# Fitting a nanobody to a ParE-like toxin domain

How can one binder satisfy a surface where greasy rings sit beside charged side chains and exposed backbone? Nonpolar groups favor burial, while polar groups need partners to replace the water they lose. This site on a ParE-like toxin domain-containing protein from Acidobacteriota poses both problems.

Target sequence: MNRLRSFLTPGFRKLYGELPEHVQRQADEKYRLFRENPFHPPLEFQTKGKVWTVAIGRSYRAIARRIDDELHWVWTGSHEAYNSILKRFK

Starting nanobody: QVQLVESGGGLVQAGGSLRLSCAASGRTGSIALQGWFRQAPGKEREFVAVVFVDHGMIDYAHSVKGRFTISRDNAKNTVYLQMNSLKPEDTAVYYCAVKPSDKSPKGPVYWGQGTQVTVSS

Structure prediction before any mutation:
Amino acid sequence: MNRLRSFLTPGFRKLYGELPEHVQRQADEKYRLFRENPFHPPLEFQTKGKVWTVAIGRSYRAIARRIDDELHWVWTGSHEAYNSILKRFK
Amino acid sequence: QVQLVESGGGLVQAGGSLRLSCAASGRTGSIALQGWFRQAPGKEREFVAVVFVDHGMIDYAHSVKGRFTISRDNAKNTVYLQMNSLKPEDTAVYYCAVKPSDKSPKGPVYWGQGTQVTVSS
């Protein structure tokens, strides 16, 4: 089994910068929690086909894809946008 | 709905090894995470190791890196924790945990009843 390695893509960094400041702080906290214990209930961690998703507060989510032995965070945005964009990654 | 059965605990001397197993059964559905936690007397339950089931990736708490190895038998929905170079501070009840992937993101984590590991100096 391969050790988890995690990277933020340029696309993710751009979308993160467009989040409200308080949501950026929530995203930072969620990344720390994910690294400590992916079972944390506030993460609402899920796998959907080839992607991984976590919650950021009540209204936002983040999406990661596995590329080789690495986890690449590729998208973050509102929950409404998430339902639409998720179909593109399946 | 999900039944978790841990085994393999016991008493060992410091420097020794144990191998824990956890079989998940019942209405398991798709499993997203399966892993191990531990709780020493007077302490909070702490994360030990996890398998991200769909992708086969793993992670560990810093305190056990290099000493513990987690693995999974996908056909049996069973995870193993090989614990080497055990220290007295590893003494705890070890719990198996499962988070399903085919339910609501807010769905529960299921826990086993635990297996005692005691490391004597």

All structures and binding effects here come from computation rather than experiment. Residues are numbered sequentially along each chain, not by an antibody scheme. Mutations are always in the binder, whose binding loops are CDR1, CDR2 and CDR3. Each trial modifies the best design so far, the incumbent, and is compared with it.

## Trial 1

What do F52I and D59V in CDR2 do?

Result: Predicted binding is essentially unchanged, and the starting design stays. Isoleucine keeps target F34, F45 and W52 but loses target L4 and P38. Valine picks up those two while giving up a salt bridge to target R3, so the changes may offset each other.

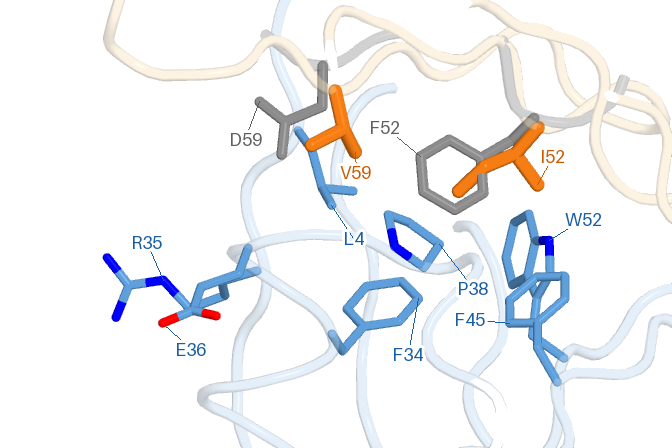
F52I and D59V near target L4, F34, P38, F45 and W52, with old side chains gray, new ones orange and target residues blue. Here and below, any dashes link polar atoms that lie close in one sampled model; the text counts only contacts that most of the models share.

## Trial 2

How do S101T and K106R in CDR3 fare?

Result: The pair underperforms in silico. Binder S101 grazes target Q46 and T47, and binder K106 rests against target E44. Both mutations are conservative, yet the variant cannot be placed reliably, leaving the loss unexplained.

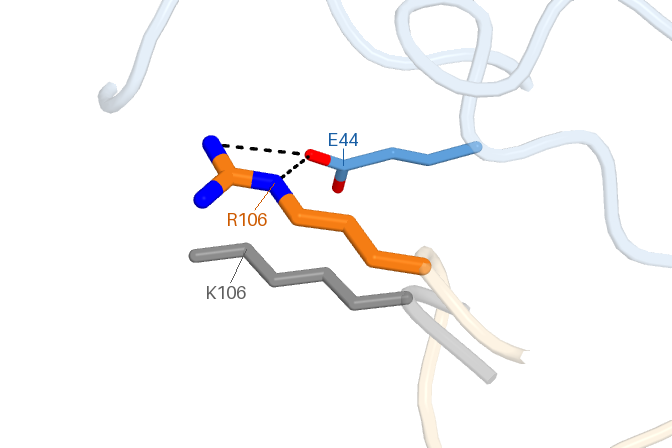
K106R beside target E44.

## Trial 3

What follows from D54L in CDR2?

Result: Predicted affinity increases greatly, and this variant becomes the incumbent. Aspartate hydrogen-bonds to target T47, whereas leucine nestles against target T47, K50, V51 and W52. This patch probably suits a nonpolar side chain that covers it without burying a charge. Elsewhere, binder S101 gains a hydrogen bond to target T47.

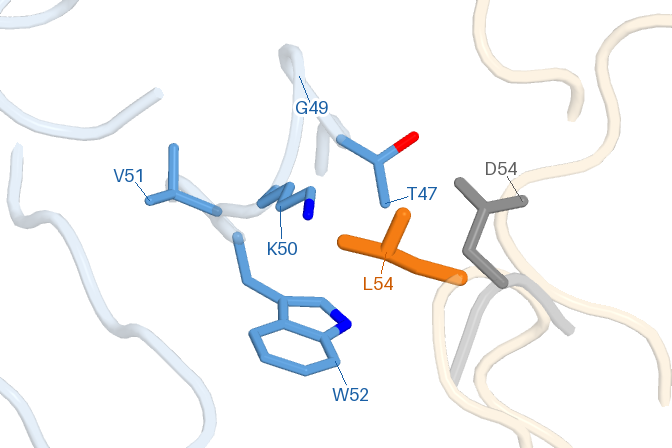
D54L among target T47, K50, V51 and W52.

## Trial 4

What happens with Q34Y in CDR1 and H55E in CDR2?

Result: Predicted binding is sharply reduced, with no dependable pose. Binder H55 lies against target W52 and R66, and glutamate may be a poor substitute for its ring. Alternatively, tyrosine may crowd the spot where binder Q34 skims target F39.

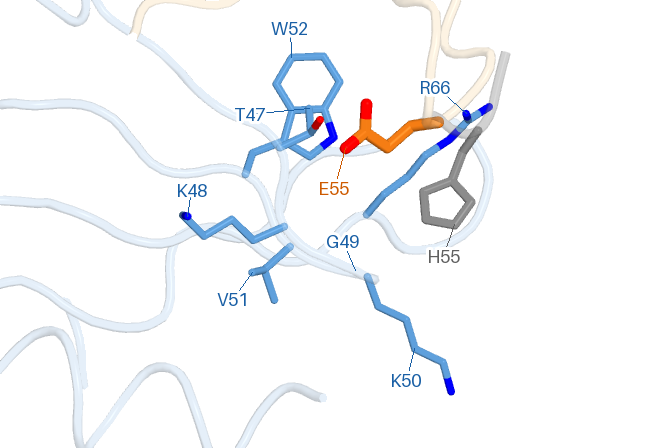
H55E near target K50, W52 and R66.

## Trial 5

How does L33E in CDR1 combine with L54F in CDR2?

Result: The variant is a far poorer predicted binder, and its placement is uncertain. Binder L33 touches target P38, F39 and F45, a nonpolar cluster likely to disfavor a carboxylate. Phenylalanine may also fit poorly where leucine meets target V51 and W52.

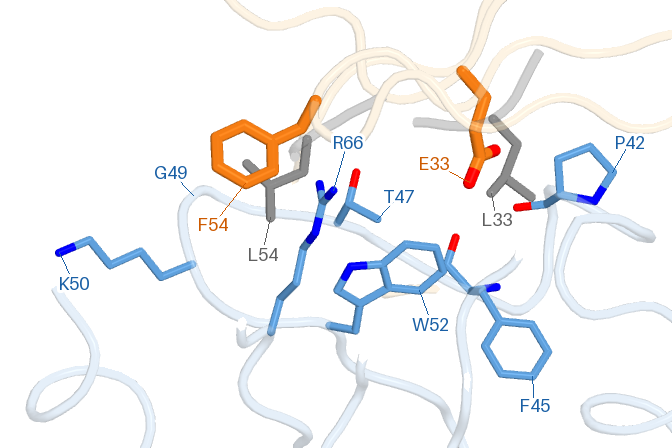
L33E and L54F with target F45, T47, K50 and W52.

## Trial 6

What is the effect of V50L and M57K in CDR2?

Result: A large predicted loss follows, without a reliable complex. Binder V50 contacts target P38 and F39, while binder M57 reaches target L4, W52 and L71, among others. Extra bulk or a buried charge could be responsible, despite the nearby acidic target D69 and E70.

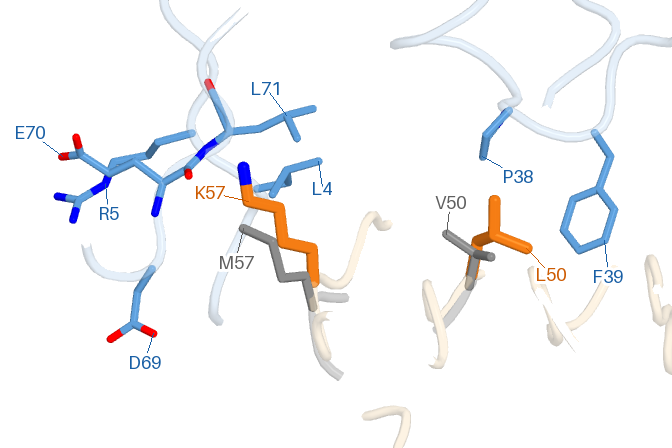
V50L and M57K, overlaid on the incumbent's pose, near target L4, P38, F39 and L71.

## Trial 7

Do L54Y in CDR2 and P105L in CDR3 change the picture?

Result: Predicted affinity decreases steeply, and no clear binding mode emerges. Tyrosine may be too large for leucine's place by target V51 and W52. Replacing the proline against target E44 and Q46 could also reshape CDR3.

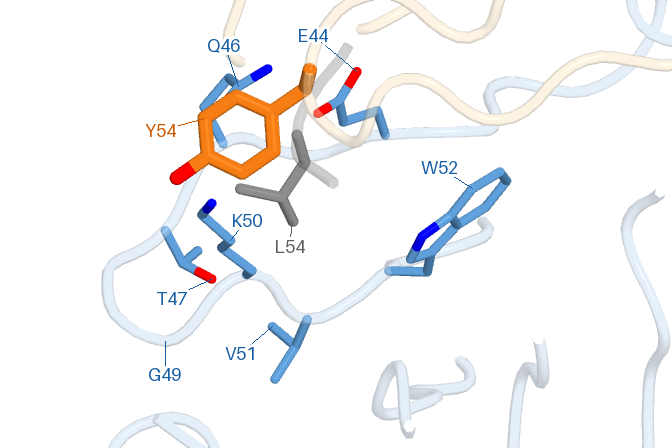
L54Y near target T47, K50, V51 and W52.

## Trial 8

What do S101M and K103R bring to CDR3?

Result: Predicted binding is reduced. Methionine loses serine's hydrogen bond to target T47, while arginine, like lysine, only brushes target Q46. The missing hydroxyl is a plausible cause, though binder L54 also loses contact with target W52.

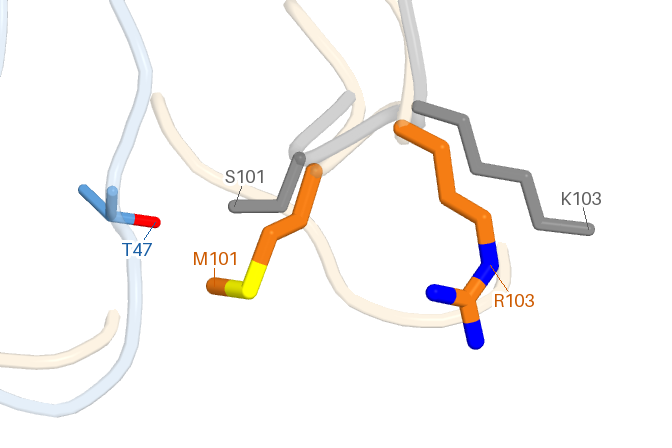
S101M and K103R with target T47.

## Trial 9

How does CDR1 respond to A32K and G35A?

Result: The variant underperforms badly in silico and has no trustworthy pose. Binder A32 sits against target F45, and binder G35 lies at the edge of target F39. Both mutations add volume, so crowding is possible.

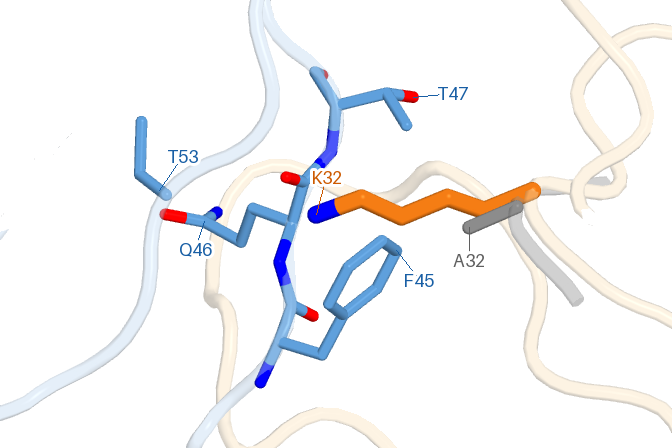
A32K, overlaid on the incumbent's pose, near target F45, Q46 and T47.

## Trial 10

What if L54F in CDR2 accompanies S101D in CDR3?

Result: This is a poorer predicted binder. Aspartate preserves hydrogen bonding to target T47. Phenylalanine, however, contacts only target G49 and K50, abandoning target T47, V51 and W52, which suggests that a flat ring fits less well than branched leucine.

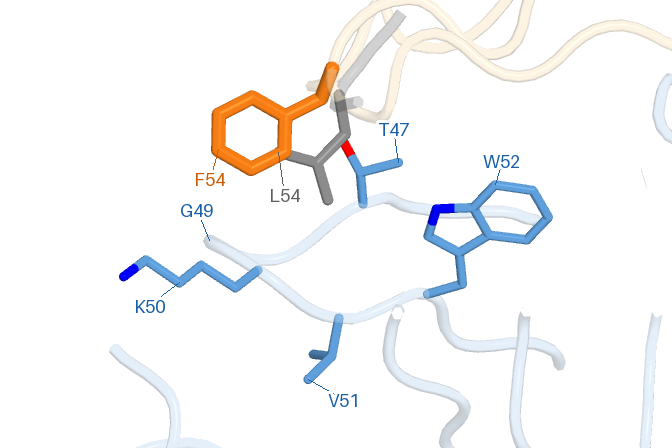
L54F among target T47, G49, K50, V51 and W52.

## Trial 11

How does CDR3 respond to P105G and K106R?

Result: The pair strongly outperforms the incumbent in silico and is carried forward. Glycine gives up most of proline's contact with target E44 and Q46, while arginine keeps the salt bridge that lysine makes to target E44 in the incumbent. A more flexible loop may position that charge better, but neither mutation is tested alone.

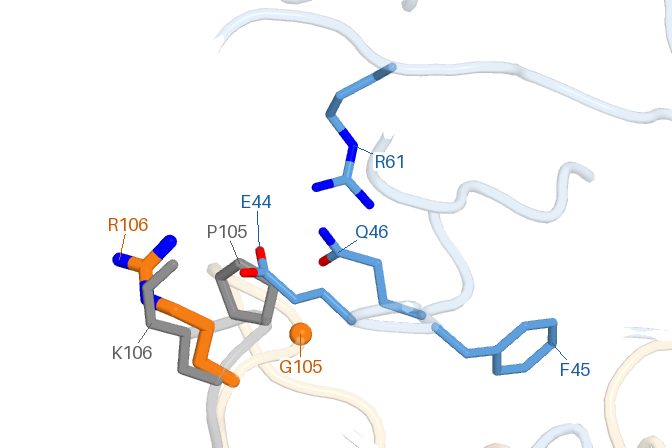
P105G and K106R near target E44, F45, Q46 and R61.

## Trial 12

What comes of L33E in CDR1 with R106H in CDR3?

Result: The predicted loss is large, and the pose is unresolved. Glutamate again brings charge toward target P38, F39 and F45. Histidine, shorter and mostly neutral, is unlikely to reproduce arginine's salt bridge to target E44.

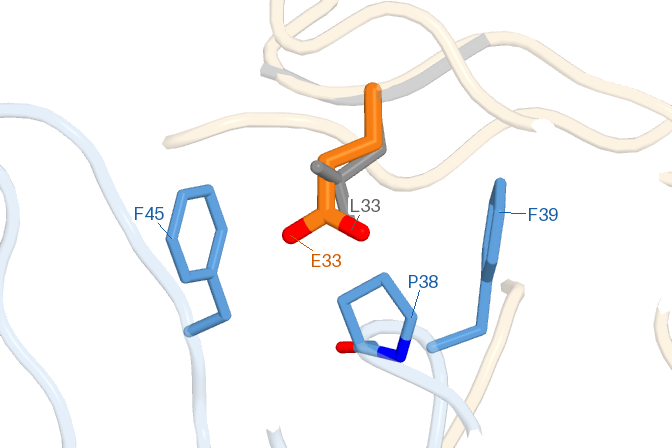
L33E, overlaid on the incumbent's pose, beside target P38, F39 and F45.

## Trial 13

What happens with I58T in CDR2 and K103G in CDR3?

Result: Predicted binding is improved, and both mutations join the incumbent. Threonine sheds contact with target R3 but retains backbone hydrogen bonds to target N2 and L4. Glycine keeps a backbone bond to target K48 and loses one to target Q46. The benefit may be indirect, since binder D59 gains a salt bridge to target R35 and binder S101 a bond to the backbone of target T47.

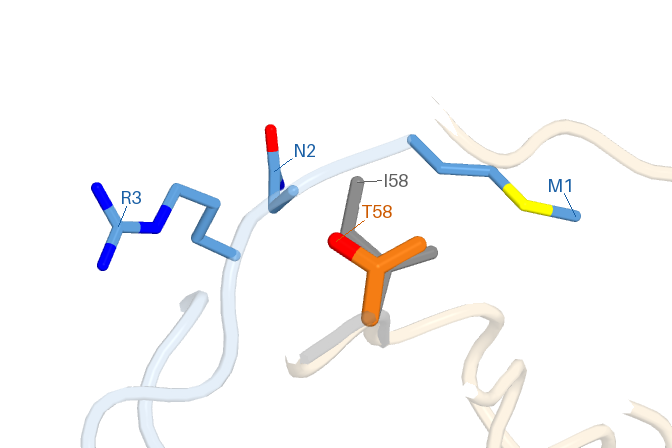
I58T beside target M1, N2 and R3.

## Trial 14

How do G56R in CDR2 and D102E in CDR3 fare?

Result: Predicted affinity decreases markedly. Arginine, like glycine, hardly engages target M1 and N2, and the longer glutamate loses aspartate's hydrogen bonds to target Q46. Binder L54 also slips off target K50, V51 and W52, suggesting a wider disturbance.

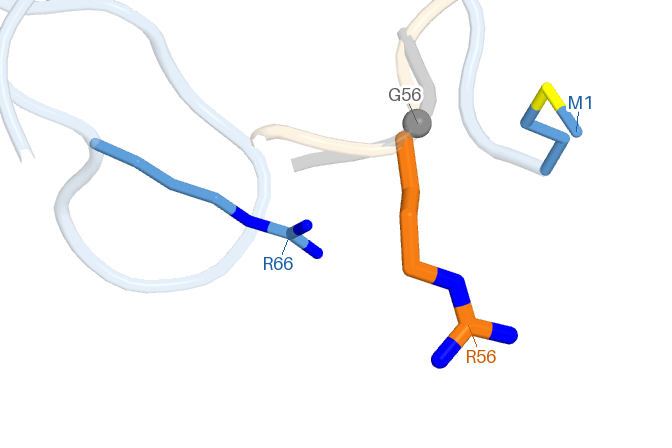
G56R near target M1 and R66.

## Trial 15

What does R106Y in CDR3 do alone?

Result: It makes a much poorer predicted binder, with no credible placement. Neutral tyrosine cannot form arginine's salt bridge to target E44, which probably accounts for the loss.

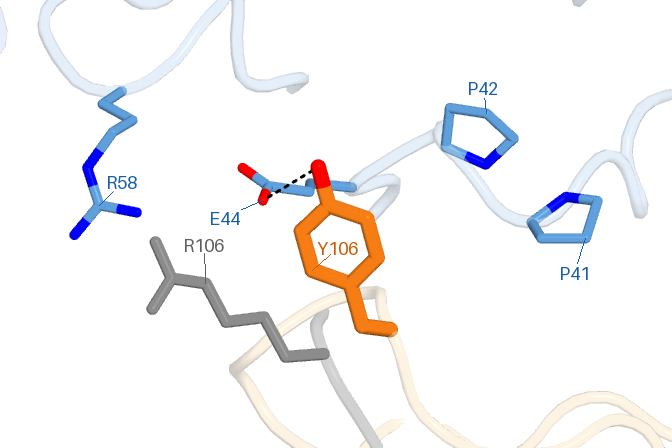
R106Y near target P41, P42, E44 and R58.

## Trial 16

What follows from L33I in CDR1 and L54D in CDR2?

Result: Predicted binding is greatly reduced, and the complex is uncertain. Restoring aspartate presumably forfeits leucine's packing around target W52. That makes it impossible to judge isoleucine's fit against target P38, F39 and F45.

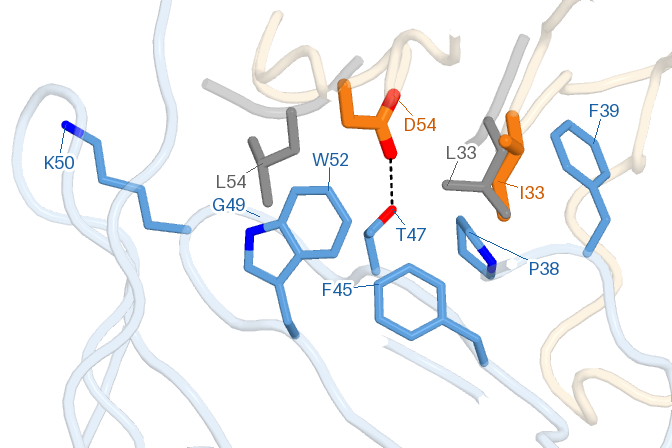
L33I and L54D with target P38, F39, F45, T47 and W52.

## Trial 17

How does L54T in CDR2 compare?

Result: It underperforms by a wide margin in silico. Threonine only grazes target T47 and G49, losing leucine's packing and its backbone hydrogen bond to target W52. It appears too short and polar for this patch.

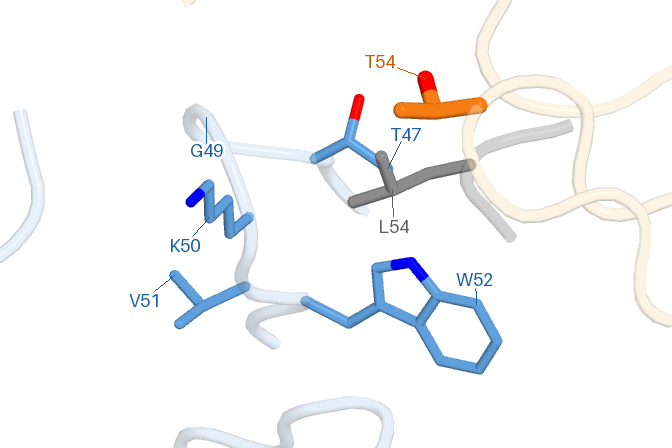
L54T among target T47, G49, K50, V51 and W52.

## Trial 18

What is the effect of P100V and S101T in CDR3?

Result: A large predicted loss comes with no settled pose. Binder P100 scarcely meets target Q46 but may brace the loop so that binder S101 can hydrogen-bond to target Q46 and T47. Threonine's added methyl could also disturb those bonds.

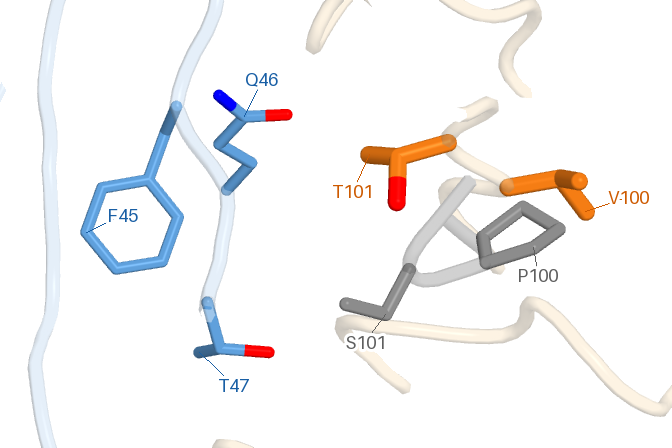
P100V and S101T near target F45, Q46 and T47.

## Trial 19

What comes of R106S in CDR3?

Result: Predicted affinity decreases sharply. Serine hardly reaches target E44, and the salt bridge disappears. Together with the tyrosine and histidine variants, this suggests a need for both length and positive charge.

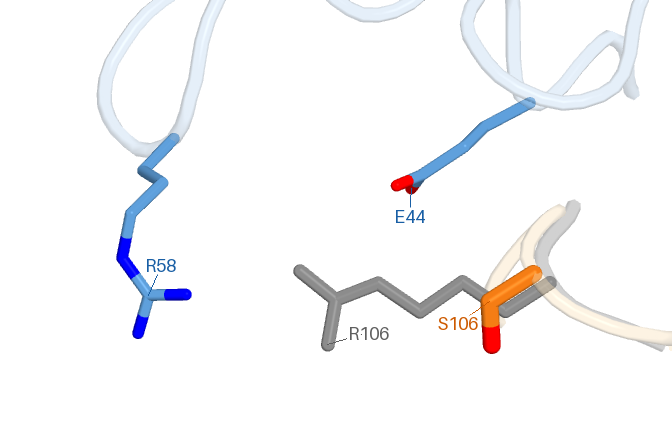
R106S near target E44 and R58.

## What this target wants

The best design comes from trial 13 and carries D54L, I58T, K103G, P105G and K106R. It is a far better predicted binder than the start.

Final sequence: QVQLVESGGGLVQAGGSLRLSCAASGRTGSIALQGWFRQAPGKEREFVAVVFVLHGMTDYAHSVKGRFTISRDNAKNTVYLQMNSLKPEDTAVYYCAVKPSDGSGRGPVYWGQGTQVTVSS

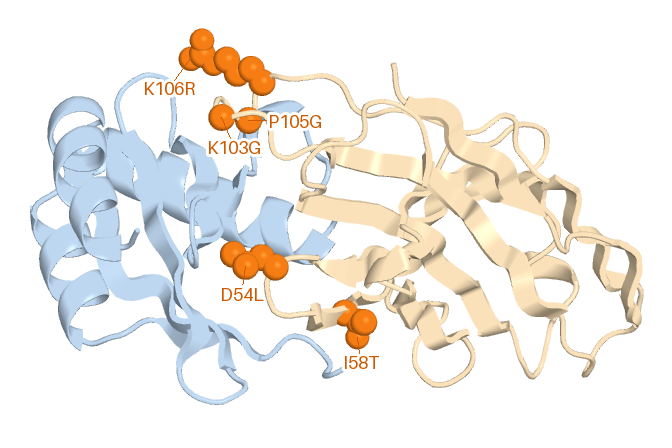
The final complex, with the target pale blue, the binder pale orange and side chains that differ from the start as orange spheres.

The predictions favor a nonpolar core: binder L33, F37, F47, V50 and F52 together cover target P38, F39 and F45, while binder H55 and M57 meet target W52. Around it, binder T58 pairs with the target's N-terminal backbone, and binder S101 and D102 supply hydrogen bonds along target Q46 and T47. Glycines at binder positions 103 and 105 are favored, though only tested alongside other mutations.

Single mutations give the clearest guidance. At binder position 54, the predictions favor a medium-sized aliphatic side chain, leucine, against target V51 and W52. At binder position 106, they favor a long cation facing target E44. They argue against short polar residues at either position and tyrosine at 106. Less directly, paired mutations warn against aromatic rings at binder position 54, and against added charge or bulk in the core.